Side-chain substitutions in a minibinder against a DUF4440 domain-containing protein

The binding site on this DUF4440 domain-containing protein from Alteromonadales mixes aromatic and aliphatic side chains with charged ones, spread over helices, strands and loops. A binder has to cover nonpolar surface without leaving the neighbouring charges stripped of water and unpaired. All structures and outcomes here are computed from a structural model, so they are plausible predictions that no measurement has verified.

Target sequence: MTQKITQELLDELISLERQLLEPNVRESKERLSVMLDDDFYEISANGLLFNKRHVLSRLPNEKVPQFYNQDFRGQMLAENIAQLTYQAAYRRNAYSNLQYSFRMSIWRKNTSSWQLLFHQGTPSPEFALKYD

Starting binder, 65 residues: MSDEEKFEEMKRLMREGDDASIDELFDLMDRLEEAVESADDPEARRRKPIYYNTFLDKYSILEFI

Co-folded model of the target and the binder:
Amino acid sequence: MTQKITQELLDELISLERQLLEPNVRESKERLSVMLDDDFYEISANGLLFNKRHVLSRLPNEKVPQFYNQDFRGQMLAENIAQLTYQAAYRRNAYSNLQYSFRMSIWRKNTSSWQLLFHQGTPSPEFALKYD
Amino acid sequence: MSDEEKFEEMKRLMREGDDASIDELFDLMDRLEEAVESADDPEARRRKPIYYNTFLDKYSILEFI
């Protein structure tokens, strides 16, 4: 059932994952609504489930953290379902320490577009950031 | 509200987990962050890193992607 993801699709999904971190996307309910599957939910490090409604209601009003992500891997779980995993770090603002995690996303293609179906991170110890 | 009382209220709202409790949790986080950001006396300025690194970051619930 698992099959190799093409590099072209992997690059597309990485681009979509990174767009969700951009201030102009996170500030827009309309753009978020297009990118999130209607069945979307995520599980926070504190064990809370947030569905699409919670994200749309909260994210536009929250300050955008500084984000880092690296070492993306991907695979197909089914014909129109892909899984990404990657290393991530963020800090809420200049007063915060970096929070490191390994994250997983499931993307599903609906009609003509890929939408984020599931997201979860696992907190991790510090690792070297690969940024320029 | 003391830091301990804020912590216990946040944990209670997280345990409830329904839409109303999650909305209330968001409001609490906004009020706490606003209080931290709006304070400009010398004591408040010294405490900002402590609040963010031990309270707000520790209890930040939104790890969207």

Each mutant is made from the reference, the best design so far, and compared with it. Substitutions always refer to the binder.

The first mutant, L25A with F64K, comes out behind the starting design in the prediction. Binder L25 only grazes target L48, whereas F64, in the binder's C-terminal tail, rests against target L36, F40 and E42. The mutant cannot be placed reliably. Putting a charge into a largely nonpolar contact is a likely cause, although L25A may contribute.

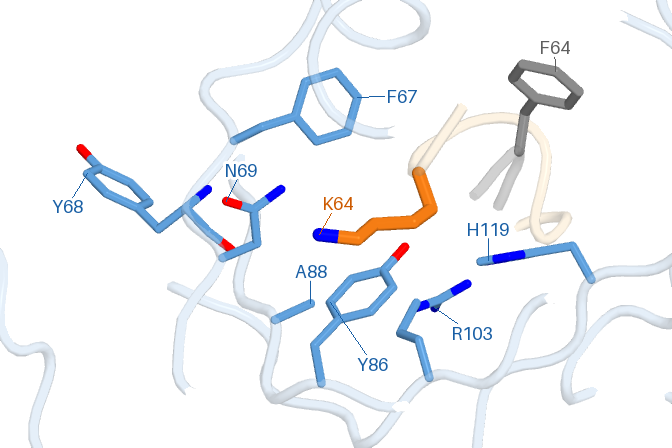
F64K with target F67, Y86, R103 and H119; in the close-ups the old side chain is gray, the new one orange and target residues blue. Dashes in these pictures mark polar contacts in a single prediction; some don't hold up in repeat predictions, and the text doesn't count them.

F26Q with D30G also falls behind. In the binder's second helix, F26 lies against target F50 and R58, and D30 forms a salt bridge with that arginine. The mutant removes both ring and charge, and the model finds no dependable pose from which to separate their effects.

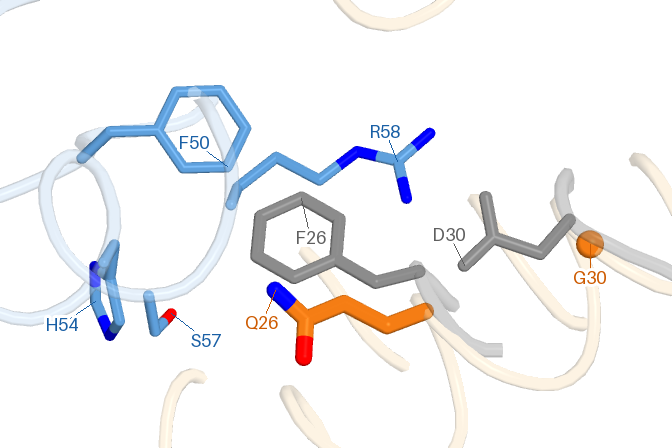
F26Q and D30G, overlaid on the earlier pose, with target F50, H54 and R58.

Y59N with E63P comes out ahead and becomes the reference. Binder Y59 hardly reaches target N46, while N59 makes a backbone hydrogen bond to it. In the tail, E63 gives up contact with target A45 and a salt bridge to R103, and P63 settles against target F50, V55 and L59. Proline plausibly suits this nonpolar patch while stiffening the tail, but neither substitution is tested alone.

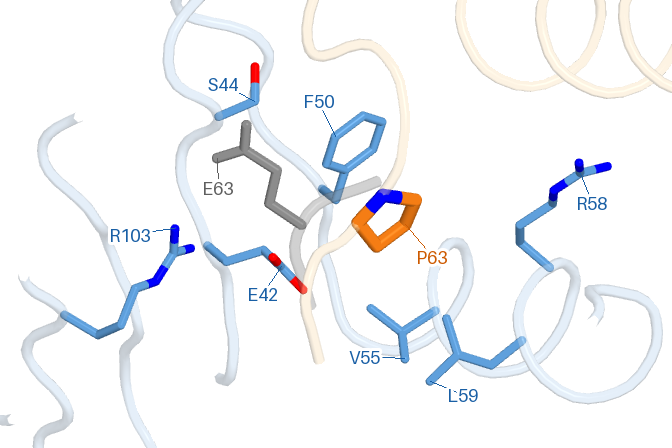
E63P with target F50, V55, L59 and R103.

The prediction puts I22L with D57E behind this reference. Binder L22 meets target F50 and H54, as isoleucine does. In the third helix, E57 keeps the hydrogen bond to target S96 but loses aspartate's salt bridge to target R92 and its hydrogen bond to the N97 backbone. The extra methylene may carry the carboxylate past these partners.

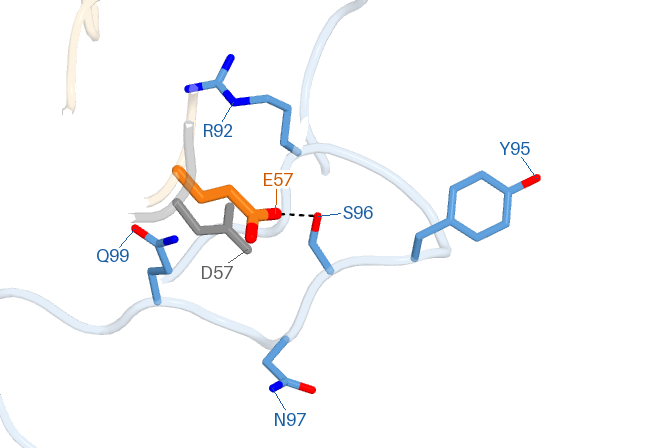
D57E with target R92, S96 and N97.

P49Y with F64L comes out far ahead, and both substitutions are kept. Binder Y49, in the third helix, extends proline's contact with target Y95 to N93. In the reference, F64 now sits among target L21, F67, Y90, R103 and H119; L64 instead lies against target F50, V55, R58 and L59. The gain could reflect broader cover of the target loop by tyrosine, an easier fit of leucine in the tail, or both.

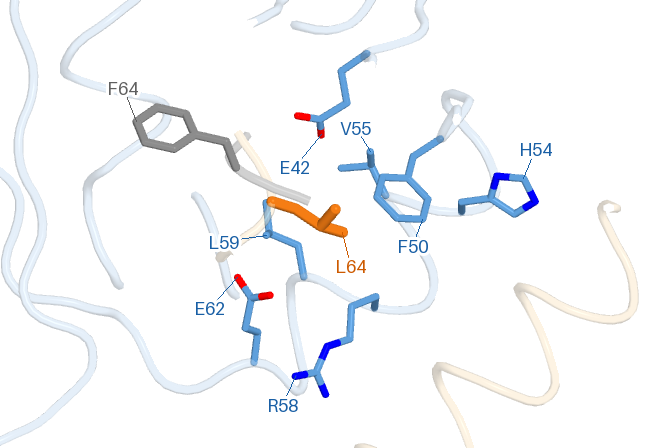
F64L with target F50, V55, R58 and L59.

Together, D19E, D30T and I65P come out ahead and give a new reference. Binder E19, in the second helix, stays against target H54 and adds a hydrogen bond to target N51, probably through its longer reach. T30 only brushes target R58 and N61, giving up aspartate's salt bridge and hydrogen bond. The binder's terminal residue moves from target L20, F40 and V55 to Y90 and R103. The salt bridge from position 30 is therefore dispensable in this combination.

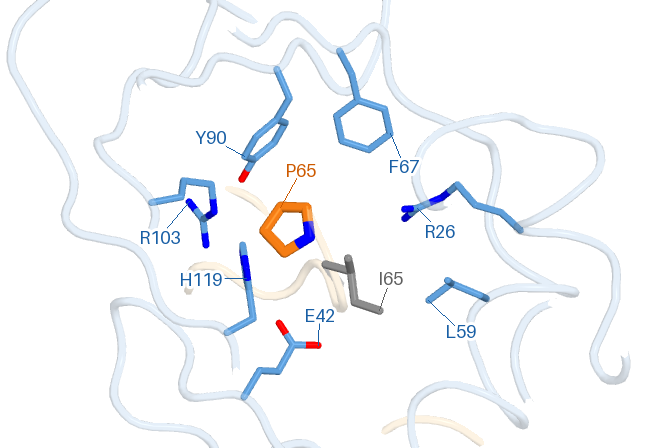
I65P with target E42, Y90 and R103.

P63E with P65V lands far behind. Binder E63 regains the salt bridge to target R103 but abandons proline's contacts with target F50, R58 and L59, while V65 moves to target L21 and F67. Added polar bonds apparently do not make up for the packing that the prolines provide.

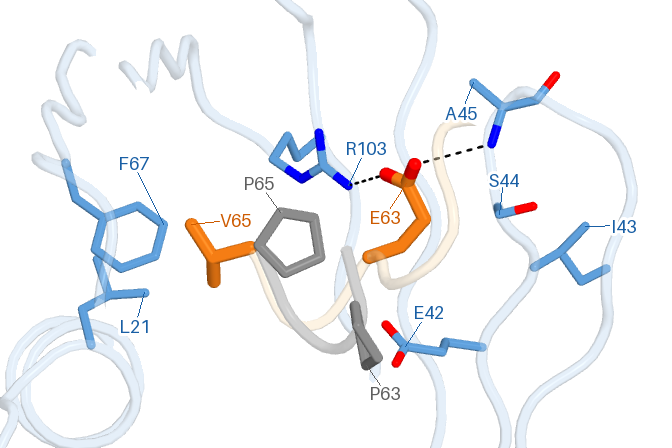
P63E and P65V with target L21, S44, A45, F67 and R103.

I50T with S60R also comes out far behind in the prediction. Binder T50 loses isoleucine's contact with target Y95. Where S60 fits against target A45, R60 pairs with target E62 but approaches the positive charges of target R26 and R92, and the binder shifts its pose. Both repulsion and lost packing may contribute.

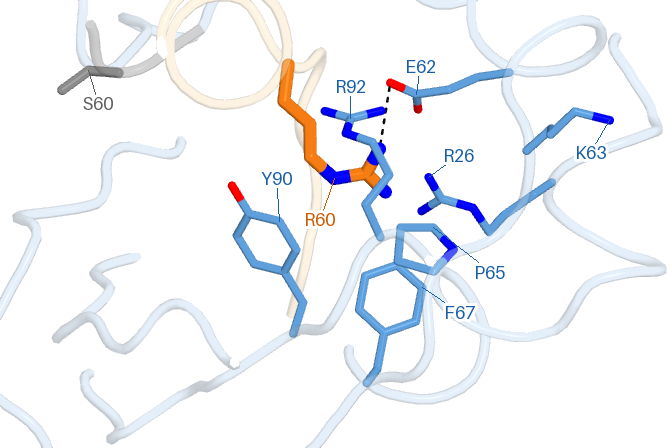
S60R, with the old binder overlaid on the new pose, near target R26, E62 and R92.

The mutant carrying F26P and E33Q trails the reference by a wide margin. It removes the binder ring that spans target F50, H54 and R58, along with a salt bridge to R58, and its placement is uncertain. Proline lacks the backbone amide hydrogen that a helix uses, so it probably also distorts the second helix.

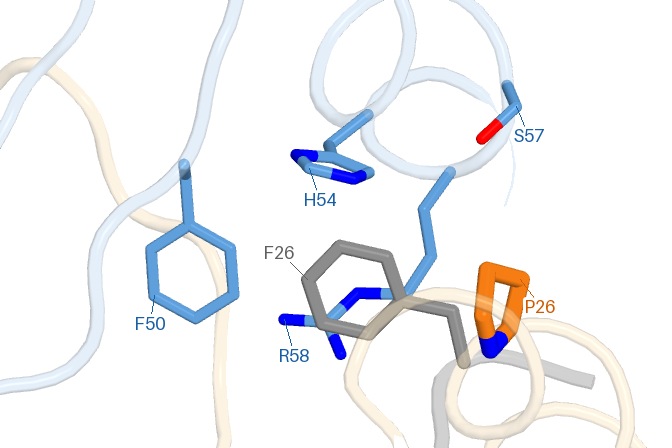
F26P with target F50, H54 and R58.

E19Y with L56F falls far behind. In the reference, binder E19 hydrogen bonds to target N51 and H54, and binder L56 leans on target R92. The aromatic replacements may be too bulky, but without a trustworthy pose the contacts cannot establish this.

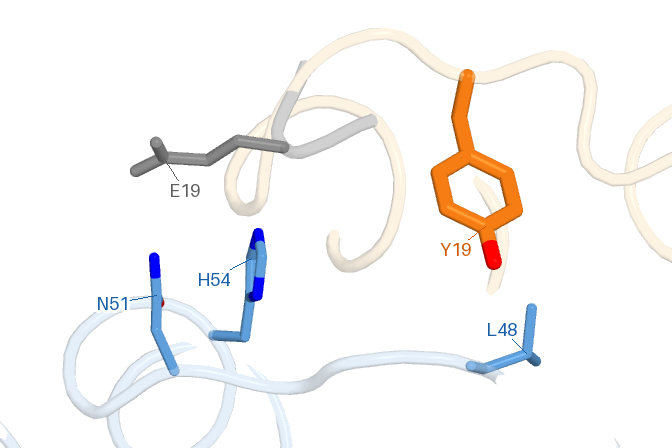
E19Y, overlaid on the earlier pose, with target L48, N51 and H54.

For I50M with L62A, the prediction is again far behind the reference. Binder M50 scarcely reaches target Y95, and A62 loses leucine's contacts with target P65, Y90 and R92. Both replacements are nonpolar, which suggests that size and shape matter here as well as hydrophobicity.

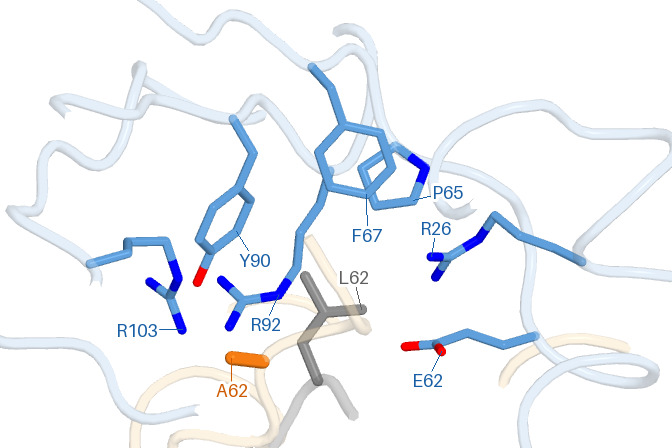
L62A with target P65, Y90 and R92.

E19D with Y49A comes out behind. The shorter binder D19 stays against target H54 but loses the hydrogen bond to N51. Binder A49 still touches target Y95 but no longer reaches N93. Each loses a contact gained earlier, consistent with a benefit from reach at these positions.

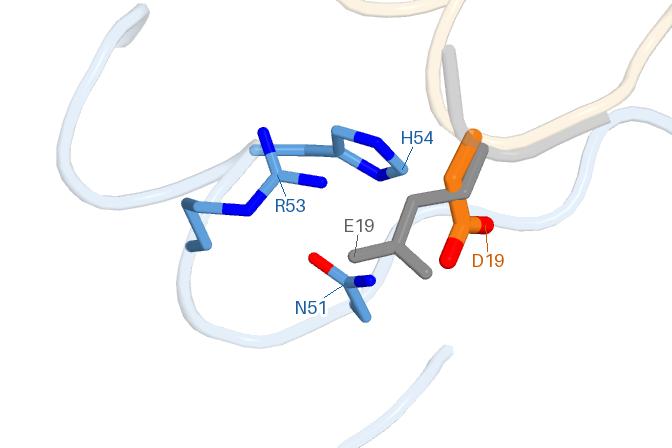
E19D with target N51, R53 and H54.

F26L with T30G ends up far behind. Binder L26 touches the same target residues as phenylalanine, and T30 has little contact to lose, so the local contacts do not explain the size of the drop. Elsewhere, binder R46, N53 and S60 lose interactions with target Y95, R92 and A45, respectively. Leucine's smaller surface or a helix loosened by glycine could be responsible.

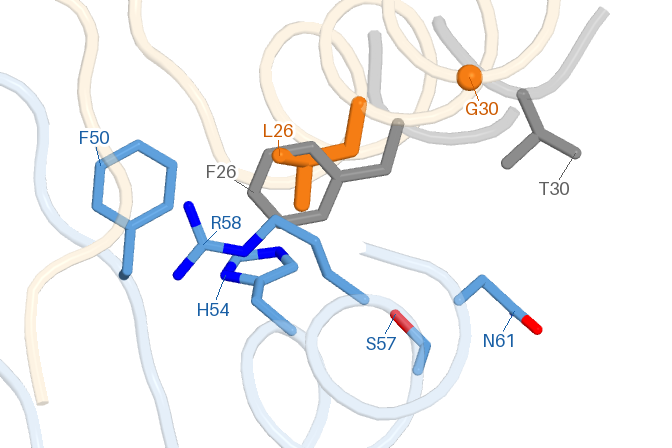
F26L and T30G with target F50, H54, R58 and N61.

The prediction places L62F with P63A far behind. Binder F62 keeps leucine's partners and adds target E62 and F67. Binder A63 retains target F50 but loses R58, L59 and the backbone hydrogen bond to R26. Losing the proline may outweigh the ring's wider contact, or the ring may itself strain the tail.

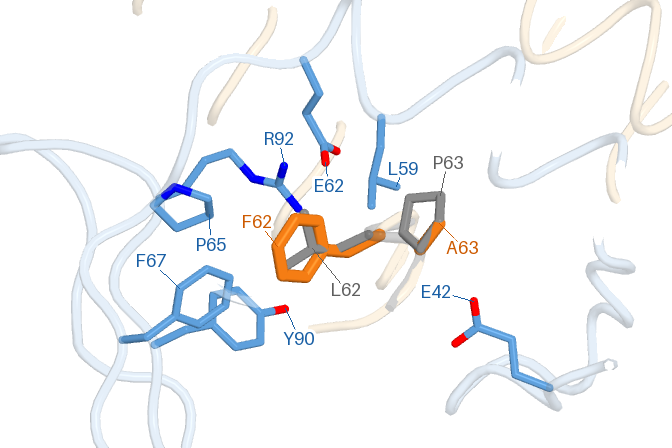
L62F and P63A with target L59, E62, F67 and Y90.

R46D with L64R comes out far behind. Binder D46 loses arginine's packing and hydrogen bond with target Y95. In this reference, L64 rests against target L20 and L59, with backbone hydrogen bonds to target R26 and E42. R64 loses these and sits near the like charge of target R103. As with F64K, a positive side chain appears ill suited to this position.

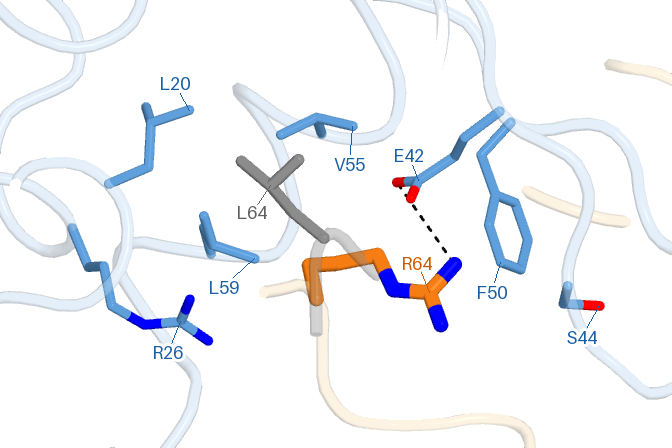
L64R with target L20, R26, E42 and L59.

Combining E19N, I61W and P63V leaves the mutant far behind. Binder N19 makes no lasting target contact, and W61 exchanges a backbone hydrogen bond to target R92 for contact with target F50. V63 touches target V55 and L59 but lacks proline's contacts with target R26, F50 and R58. A rearranged tail and lost hydrogen bonds at position 19 are both plausible causes.

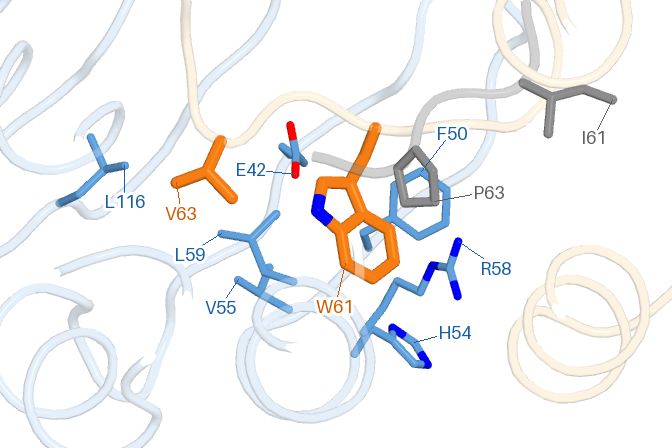
P63V and I61W, with the old binder overlaid on the new pose, near target F50, V55 and L59.

The best design overall carries D19E, D30T, P49Y, Y59N, E63P, F64L and I65P. It comes out far ahead of the start in the prediction, and its interface is modelled with confidence.

Final sequence: MSDEEKFEEMKRLMREGDEASIDELFDLMTRLEEAVESADDPEARRRKYIYYNTFLDKNSILPLP

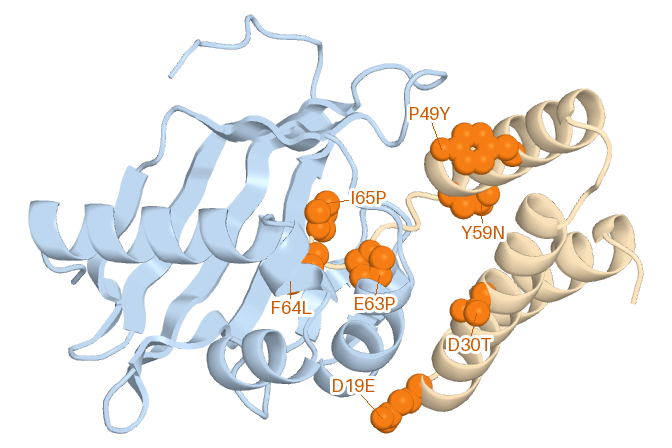
The whole final complex, with the target pale blue, the binder pale orange and side chains that differ from the start as orange spheres.

The predictions favor a binder that engages this target with two helices and a tail, although each preference is inferred from substitutions made in groups. On the binder's second helix, they favor an aromatic F26 over target F50, H54 and R58, supported by the nonpolar I22. Glutamates at binder positions 19, 33 and 37 reach target N51, R58 and K63, respectively. On the third helix, R46, a large Y49 and a branched, nonpolar I50 gather around target Y95, while the short acid D57 pairs with target R92 and S96.

In the binder's tail, the predictions favor a small residue at 60 and alternating leucine and proline from 62 onward. Binder L62 covers target P65, Y90 and R92; binder P63 meets target F50, R58 and L59; binder L64 reaches target L20 and L59; and binder P65 rests on target Y90 and R103. The tail's backbone supplies hydrogen bonds to the charged target residues R26, E42 and R92. The changes to avoid, on these predictions, are positive charge at binder positions 60 and 64, replacement of P63, glycine or proline within the second helix, and aromatic bulk at 19, 56, 61 or 62.